Client: A methionine on one of the target's strands sits in the middle of this site, touched by both a strand and a helix of my 91-residue minibinder. The target is a HicB-like antitoxin domain-containing protein.

Target sequence: MPVKYELIIYWSESDQAFIVEVPELPGCMADGQTYVEAVTNAEIIIREWIETAQELGRDIPTPKGRLIYA

Starting binder: SEAEREREREELRRRIEELEREIRRLPGVSLKVEKEPRRAKFIIVFRDKDGEERVIIRIVSVSSGIGGYTPLESQAQYLQEALEEIEEAQR

Predicted structure:
């Protein structure tokens, strides 16, 4: 199943890793030592977040494409 | 320096443990922590001030790669935000 959520990727000096945050899935985060590794991990963590939410009876946010900022 | 960075990581580990304890002390809160080689999952179930069951899910990648890099700051931040969210919902 393709991942369609917006991703925000940045380098963290404190964590010494690229961080991928998923704004539409609160608390879903991945990391890696390269952009590719971080995104690959993000796909895995997103799947686990969705599975956990389903097991707990929570709604799964519908991807909204490019998010609008002020 | 490497020694300074390791000291900062150790402080973050202690803060994460303390946050886990603080969350578990809150009334009506259940915190389940699943730490695997490549990710940490925090599932918090609590009752708000109206008695309604609420769920917070935090799943973070935990790199176990060479050098032991781990997103400890991000974990600590997510737990702190969860603590504040629970306290506000129970106020």
């Amino acid at each position: 199943m393709p991942v369609k959520y917006e991703l925000i990727i940045y380098w963290s000096e404190s964590d010494q890793a690229f961080i991928v945050e998923v704004p539409e899935l609160p608390g879903c985060m991945a990391d890696g030592q390269t952009y590719v590794e971080a995104v690959t991990n993000a796909e895995i963590i997103i799947r686990e977040w969705i599975e956990t939410a389903q097991e707990l009876g929570r709604d799964i946010p519908t991807p909204k494409g490019r998010l609008i900022y002020a | 320096s490497e020694a300074e960075r390791e000291r900062e990581r150790e402080e973050l580990r202690r803060r994460i443990e303390e946050l886990e304890r603080e969350i578990r002390r809150l009334p009506g809160v259940s915190l389940k922590v699943e730490k695997e080689p490549r990710r940490a999952k925090f599932i918090i179930v609590f009752r708000d001030k109206d008695g309604e069951e609420r769920v917070i899910i935090r799943i973070v990648s935990v790199s176990s790669g060479i050098g032991g890099y781990t997103p400890l700051e991000s974990q600590a931040q997510y737990l702190q935000e969860a603590l504040e969210e629970i306290e506000e919902a129970q106020r």

Consultant: That is Met29. The binder's third strand pairs with its backbone, while the binder's second helix lies against its side chain. The binder's second and third strands also meet the target helix spanning Ile45 to Leu56. Every structure and every change in binding here is a computed prediction, unconfirmed by measurement.

Client: What do S61V, T70N and Y78L do together?

Consultant: The modelled interaction gets weaker. Binder Ser61, on the third strand, hydrogen-bonds to target Asp31. On the binder's second helix, Thr70 grazes target Asp15 and Tyr78 rests on target Gly27 and Met29. The variant has no reliable pose, so the loss of a hydroxyl or an aromatic ring is only a possible cause.

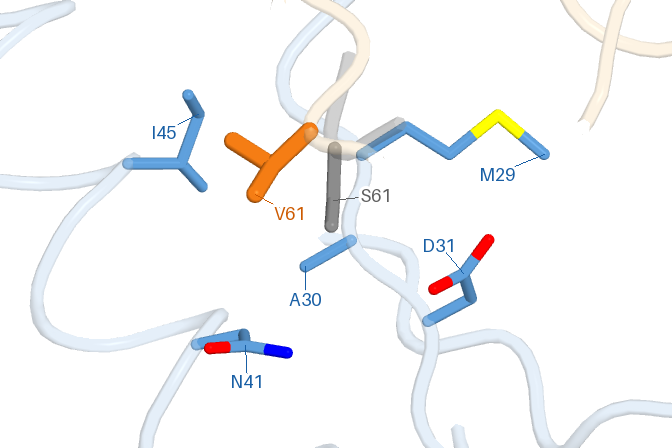
S61V is shown near target Met29, Ala30 and Asp31, with the old side chain gray, the new one orange and target residues blue. The close-ups each come from a single predicted structure, whose polar contacts are dashed; the text follows the consensus of the predictions, so the two can differ.

Client: How about I57E?

Consultant: It is predicted to impair binding severely. Binder Ile57, on the third strand, nestles against Thr52, Ala53 and Leu56 of the target helix. No dependable pose emerges with glutamate, probably because burying a charge against this largely nonpolar patch is costly.

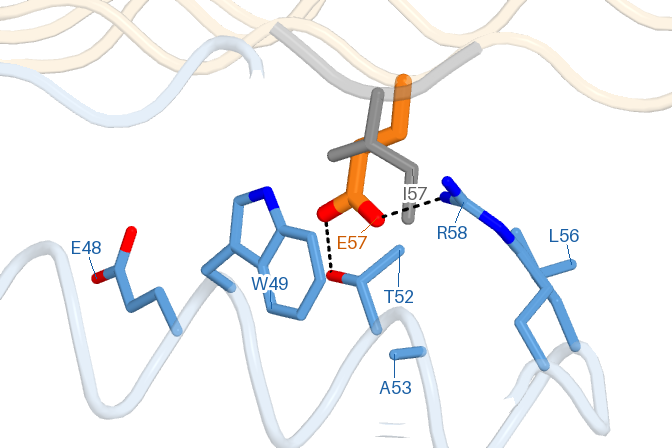
I57E is shown with target Trp49, Thr52, Ala53 and Leu56.

Client: And V62S?

Consultant: The prediction is essentially unchanged, so the start remains the incumbent. Valine and serine in this binder loop both just brush target Asp31, leaving little contact to lose or gain.

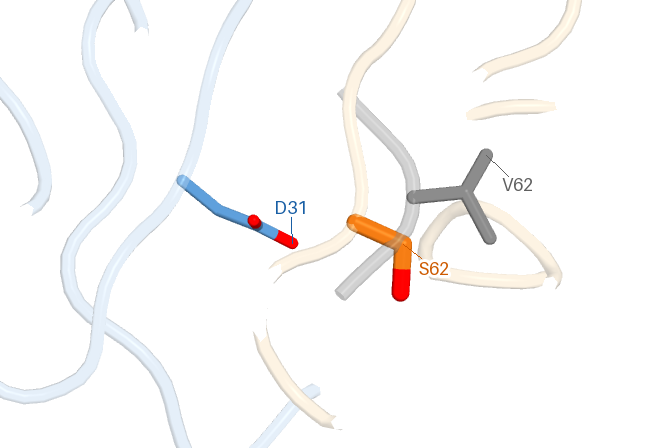
V62S is shown beside target Asp31.

Client: What about V55T, I57E and S61M?

Consultant: That variant comes out far behind in the prediction. All three lie on the binder's third strand, where Val55 leans on target Arg58 and Ser61 fits against target Ala30 and Ile45. The new pose is uncertain. I57E alone carries a large penalty and could explain this one without the other mutations.

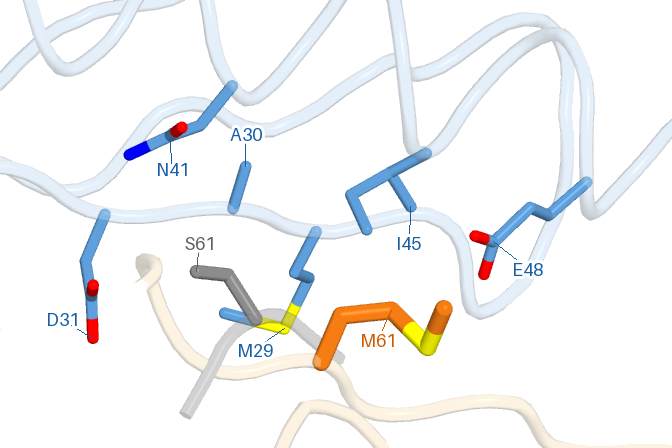
S61M is shown among target Met29, Ala30, Asp31 and Ile45.

Client: What happens with I57N?

Consultant: The modelled interaction weakens, and no trustworthy pose remains. Asparagine is uncharged but polar, which suggests that the patch around target Ala53 and Leu56 needs hydrocarbon against it, beyond simply the absence of charge.

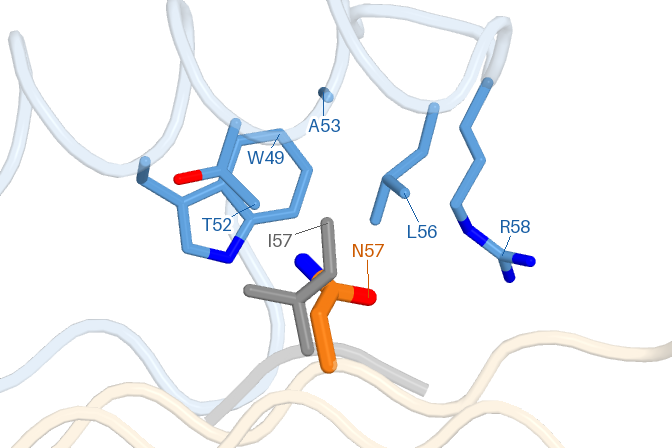
I57N is shown facing target Thr52, Ala53 and Leu56.

Client: And I57N paired with S63N?

Consultant: The pair is also predicted to impair binding. Binder Ser63, in the loop after the third strand, only skims target Asp31. The new contacts cannot be read reliably, but losing Ile57 seems explanation enough.

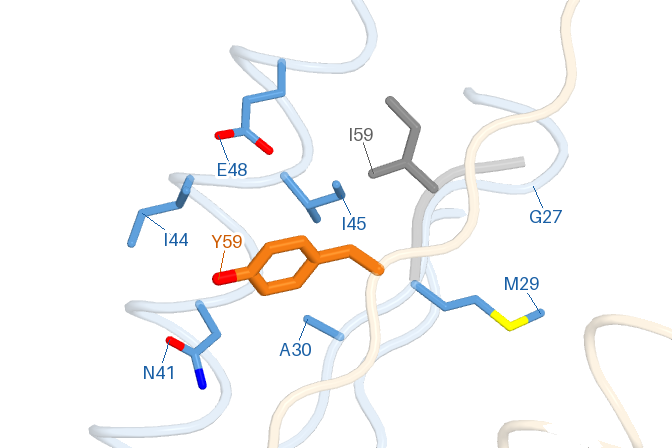
I59Y is shown with target Gly27, Met29, Ile45 and Glu48.

Client: That variant is separate from I59Y. How does I59Y fare alone?

Consultant: It falls behind in the prediction. Binder Ile59 makes backbone hydrogen bonds with target Gly27 and Met29, while its side chain sits against target Ile45, Glu48 and Trp49. Tyrosine may be too bulky to fit without disturbing the strand pairing, though, as with I57N and S63N, there is no firm pose to check.

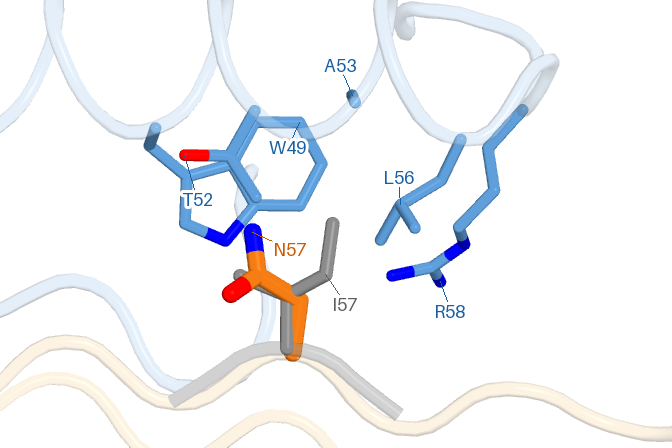
I57N, from the variant with S63N, is shown near target Trp49, Thr52 and Leu56.

Client: What do S61D and L72Y give?

Consultant: A weaker modelled interaction. Aspartate at binder position 61 would put a negative charge beside target Asp31, the serine's hydrogen-bond partner. Binder Leu72, on the second helix, bonds to target Asp15 through its backbone. Charge repulsion is plausible, but the pose is unresolved and the tyrosine may contribute.

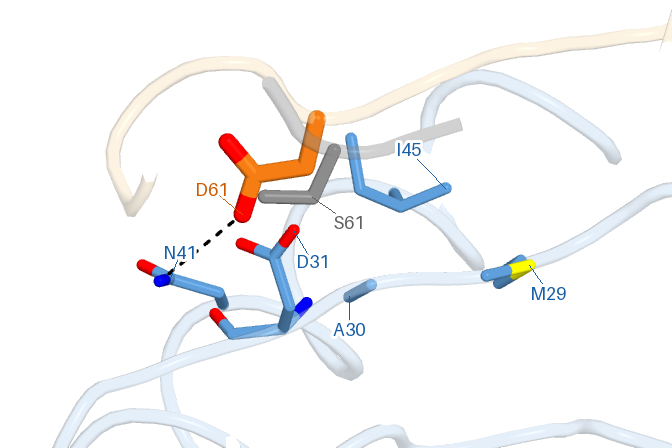
S61D is shown near target Ala30, Asp31 and Ile45.

Client: How about I57V with I59V?

Consultant: They are predicted to impair binding. Each valine is one carbon shorter than the isoleucine that meets the target helix. No convincing pose results, so I can only infer that nonpolar side chains here must also be large enough to fill the space.

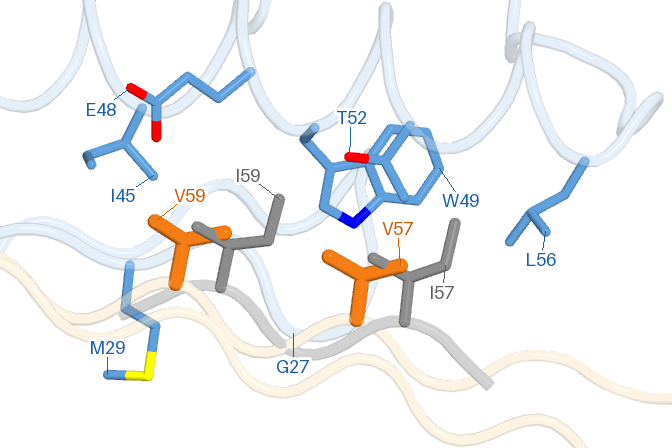
I59V and I57V are shown with target Ile45, Trp49, Thr52 and Leu56.

Client: And R39V with I56V?

Consultant: The variant comes out about level in the prediction and is not kept. On the binder's second strand, Val39 retains the arginine's contact with target Ile45 but loses its salt bridge to target Glu48. Binder Arg38 gains a hydrogen bond to target Asn41, which may compensate. Binder position 56 makes no lasting contact either way.

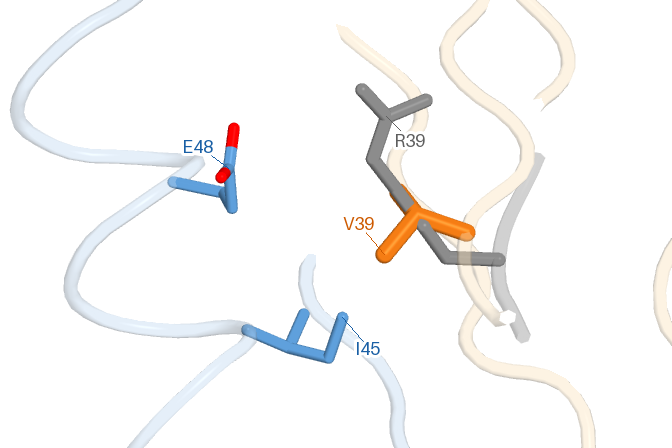
R39V is shown beside target Ile45 and Glu48.

Client: What does R58I do?

Consultant: The modelled interaction gets much stronger, and this becomes the incumbent. The binder's Arg58, on the third strand, rests on target Gly27, whereas isoleucine hardly reaches it. Binder Arg39 also loses contact with target Ile45, so the contacts do not explain the gain. Perhaps isoleucine, a beta-branched residue that favors strands, steadies the pairing edge.

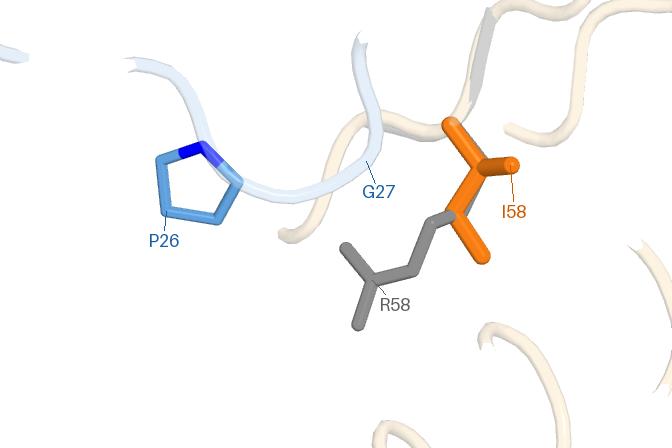
R58I is shown next to target Pro26 and Gly27.

Client: With R58I in place, what about V55S, V62S and Q77R?

Consultant: They are predicted to improve binding, and all three carry forward. Binder Val55 only grazes target Leu56 and Arg58 in this background, while Ser55 hydrogen-bonds to that arginine through both backbone and side chain. On the second helix, binder Gln77 has no regular partner, but Arg77 forms a salt bridge with target Glu21 and a hydrogen bond with target Tyr10. Binder Ser62 still just brushes target Asp31, so the other two mutations are the likelier contributors.

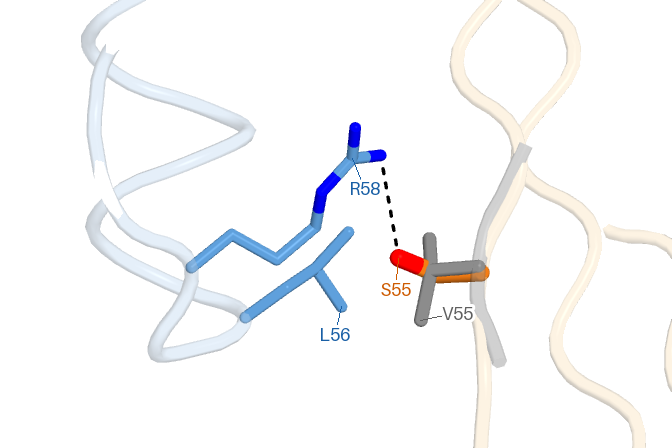
V55S is shown with target Leu56 and Arg58.

Client: What if K41L and E53K are added?

Consultant: That variant comes out ahead in the prediction and becomes the incumbent. Binder Lys41, on the second strand, gives up a salt bridge to target Glu48, and neither Leu41 nor the third strand's position 53 holds a contact. Elsewhere, binder Ser62 takes over hydrogen bonding to target Asp31 from Ser61, binder Tyr69 bonds to target Asp15, and binder Thr70 to target Ser12. The benefit may be indirect, or E53K may suit the target's net negative charge, but the two mutations cannot be separated.

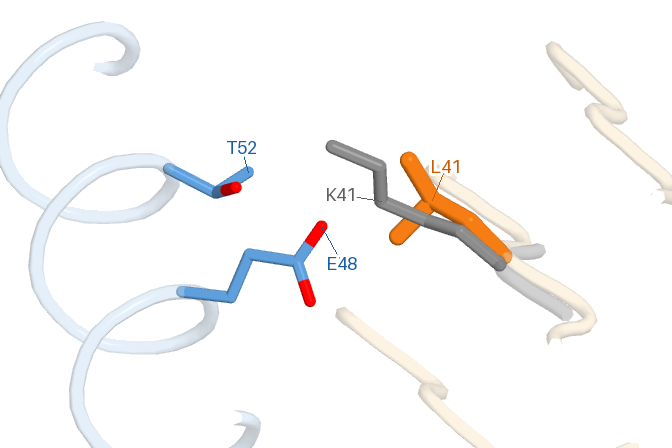
K41L is shown near target Glu48 and Thr52.

Client: How does S55Y compare?

Consultant: The modelled interaction gets much weaker. Binder Tyr55 lies against target Leu56 and Arg58 and bonds to the Leu56 backbone, but the serine's backbone hydrogen bond to target Arg58 disappears. Farther away, binder Tyr69 and Thr70 lose bonds to target Asp15, and Thr70 to target Ser12. The large ring may shift the whole binder, costing more than its local contacts return.

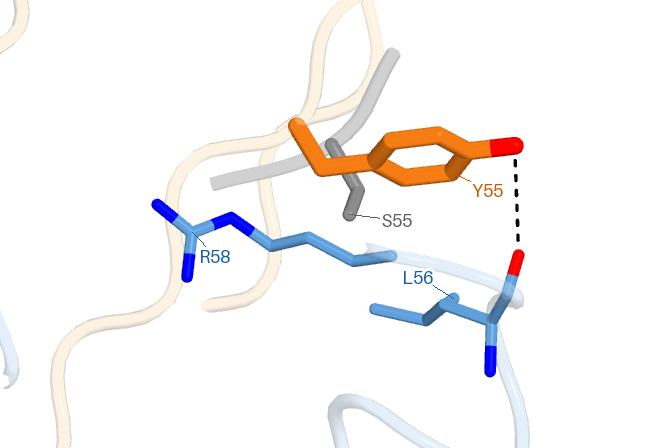
S55Y is shown beside target Leu56 and Arg58.

Client: And S62N with T70Y?

Consultant: Predicted binding stays about the same, and the incumbent stands. Binder Asn62 loses the serine's hydrogen bond to target Asp31. Binder Thr70 bonds to target Ser12 and Asp15 and touches target Ile19, whereas tyrosine merely skims Asp15. New contacts from binder Ile59 to target Cys28 and from binder Ser61 to the target Asp31 backbone may offset those losses.

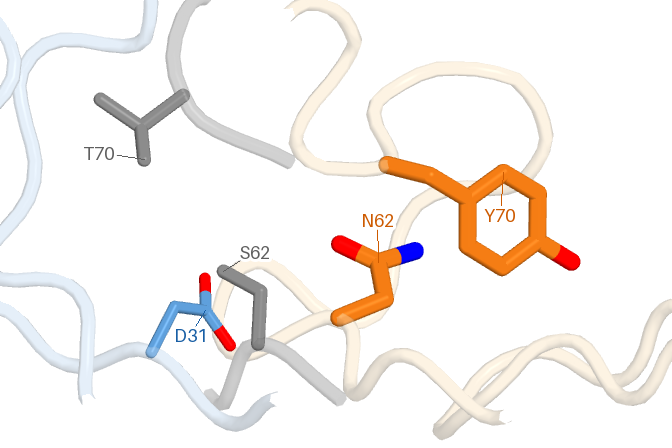
T70Y and S62N are shown with target Asp31, the old binder laid onto the new pose.

Client: What about I56V, I57V and Y78I?

Consultant: They come out far behind in the prediction. Binder Val57 still meets target Trp49 and Thr52 but no longer reaches Ala53 or Leu56. Binder Ile78 keeps target Met29, yet loses the tyrosine's packing against target Gly27 and Cys28 and its hydrogen bond to the Cys28 backbone. Binder position 56 remains marginal. Thinner packing at 57 and 78 is the likely cause, though their shares are unknown.

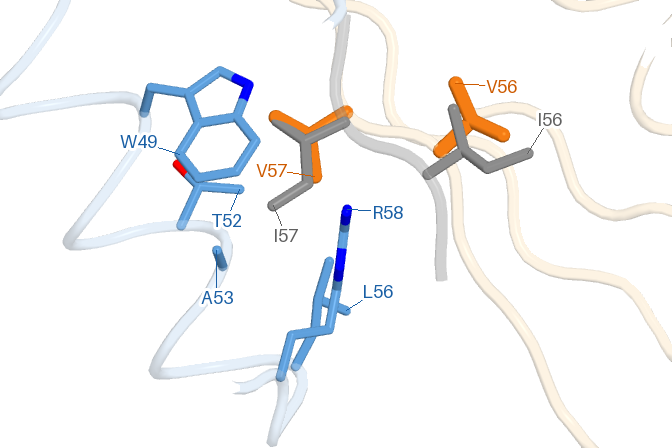
I57V and I56V are shown with target Trp49, Thr52, Ala53, Leu56 and Arg58.

Client: How do T70S and R77H fare?

Consultant: They are predicted to impair binding. Binder Ser70 loses the threonine's bonds to target Ser12 and Asp15. Binder His77, shorter than arginine and mostly uncharged, loses the salt bridge to target Glu21. Since the T70Y variant sheds the same threonine bonds at little cost, I suspect position 77, although neither mutation is isolated.

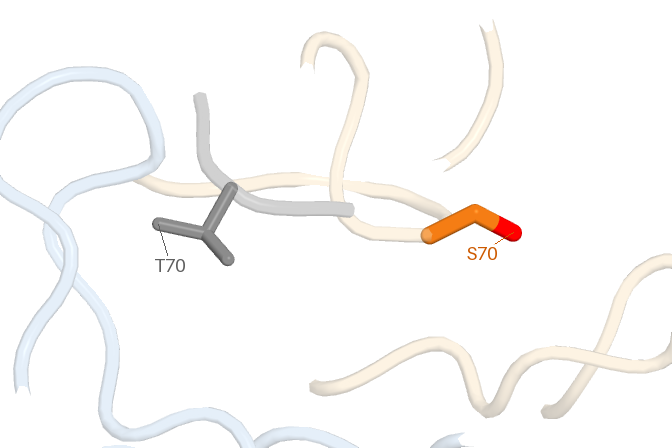
T70S is shown with the old binder laid onto the new pose and no target residue close enough to draw.

Client: Which design is best overall?

Consultant: The one carrying K41L, E53K, V55S, R58I, V62S and Q77R. It comes out far ahead of the start in the prediction, with a confidently modelled interface.

Its sequence: SEAEREREREELRRRIEELEREIRRLPGVSLKVEKEPRRALFIIVFRDKDGEKRSIIIIVSSSSGIGGYTPLESQARYLQEALEEIEEAQR

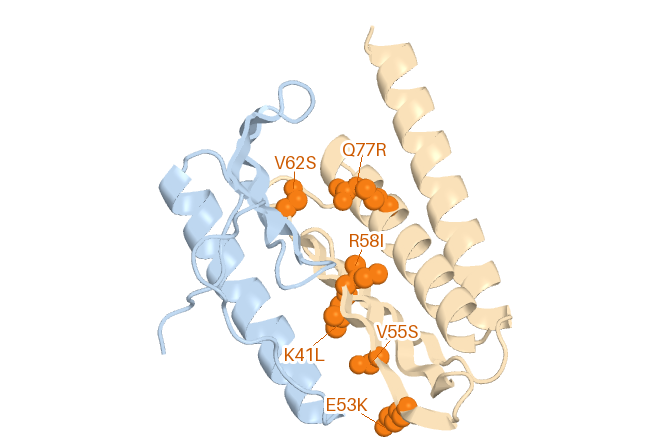
The whole final complex is shown with the target pale blue, the binder pale orange and the side chains that differ from the start as orange spheres.

Client: So what does this target want from a binder?

Consultant: The predictions favor a strand that pairs with the backbone of target Gly27 and Met29, with isoleucines at binder positions 57 and 59 filling the nonpolar surface around target Trp49. They strongly prefer isoleucine to arginine at binder position 58, despite its slight contact. Around that core, they favor a small residue such as serine at 55, facing target Arg58. On the less certain evidence of combined mutations, they also favor serine at 61, arginine at 77 reaching target Glu21, tyrosine at 78 covering target Gly27 to Met29, and binder Leu41 together with Lys53. Binder positions 39, 56, 62 and 70 appear more tolerant.

The changes to avoid in the binder are polar or charged side chains at 57, shortening both core isoleucines, a bulky ring at 55 or 59, and probably an acid at 61 beside target Asp31.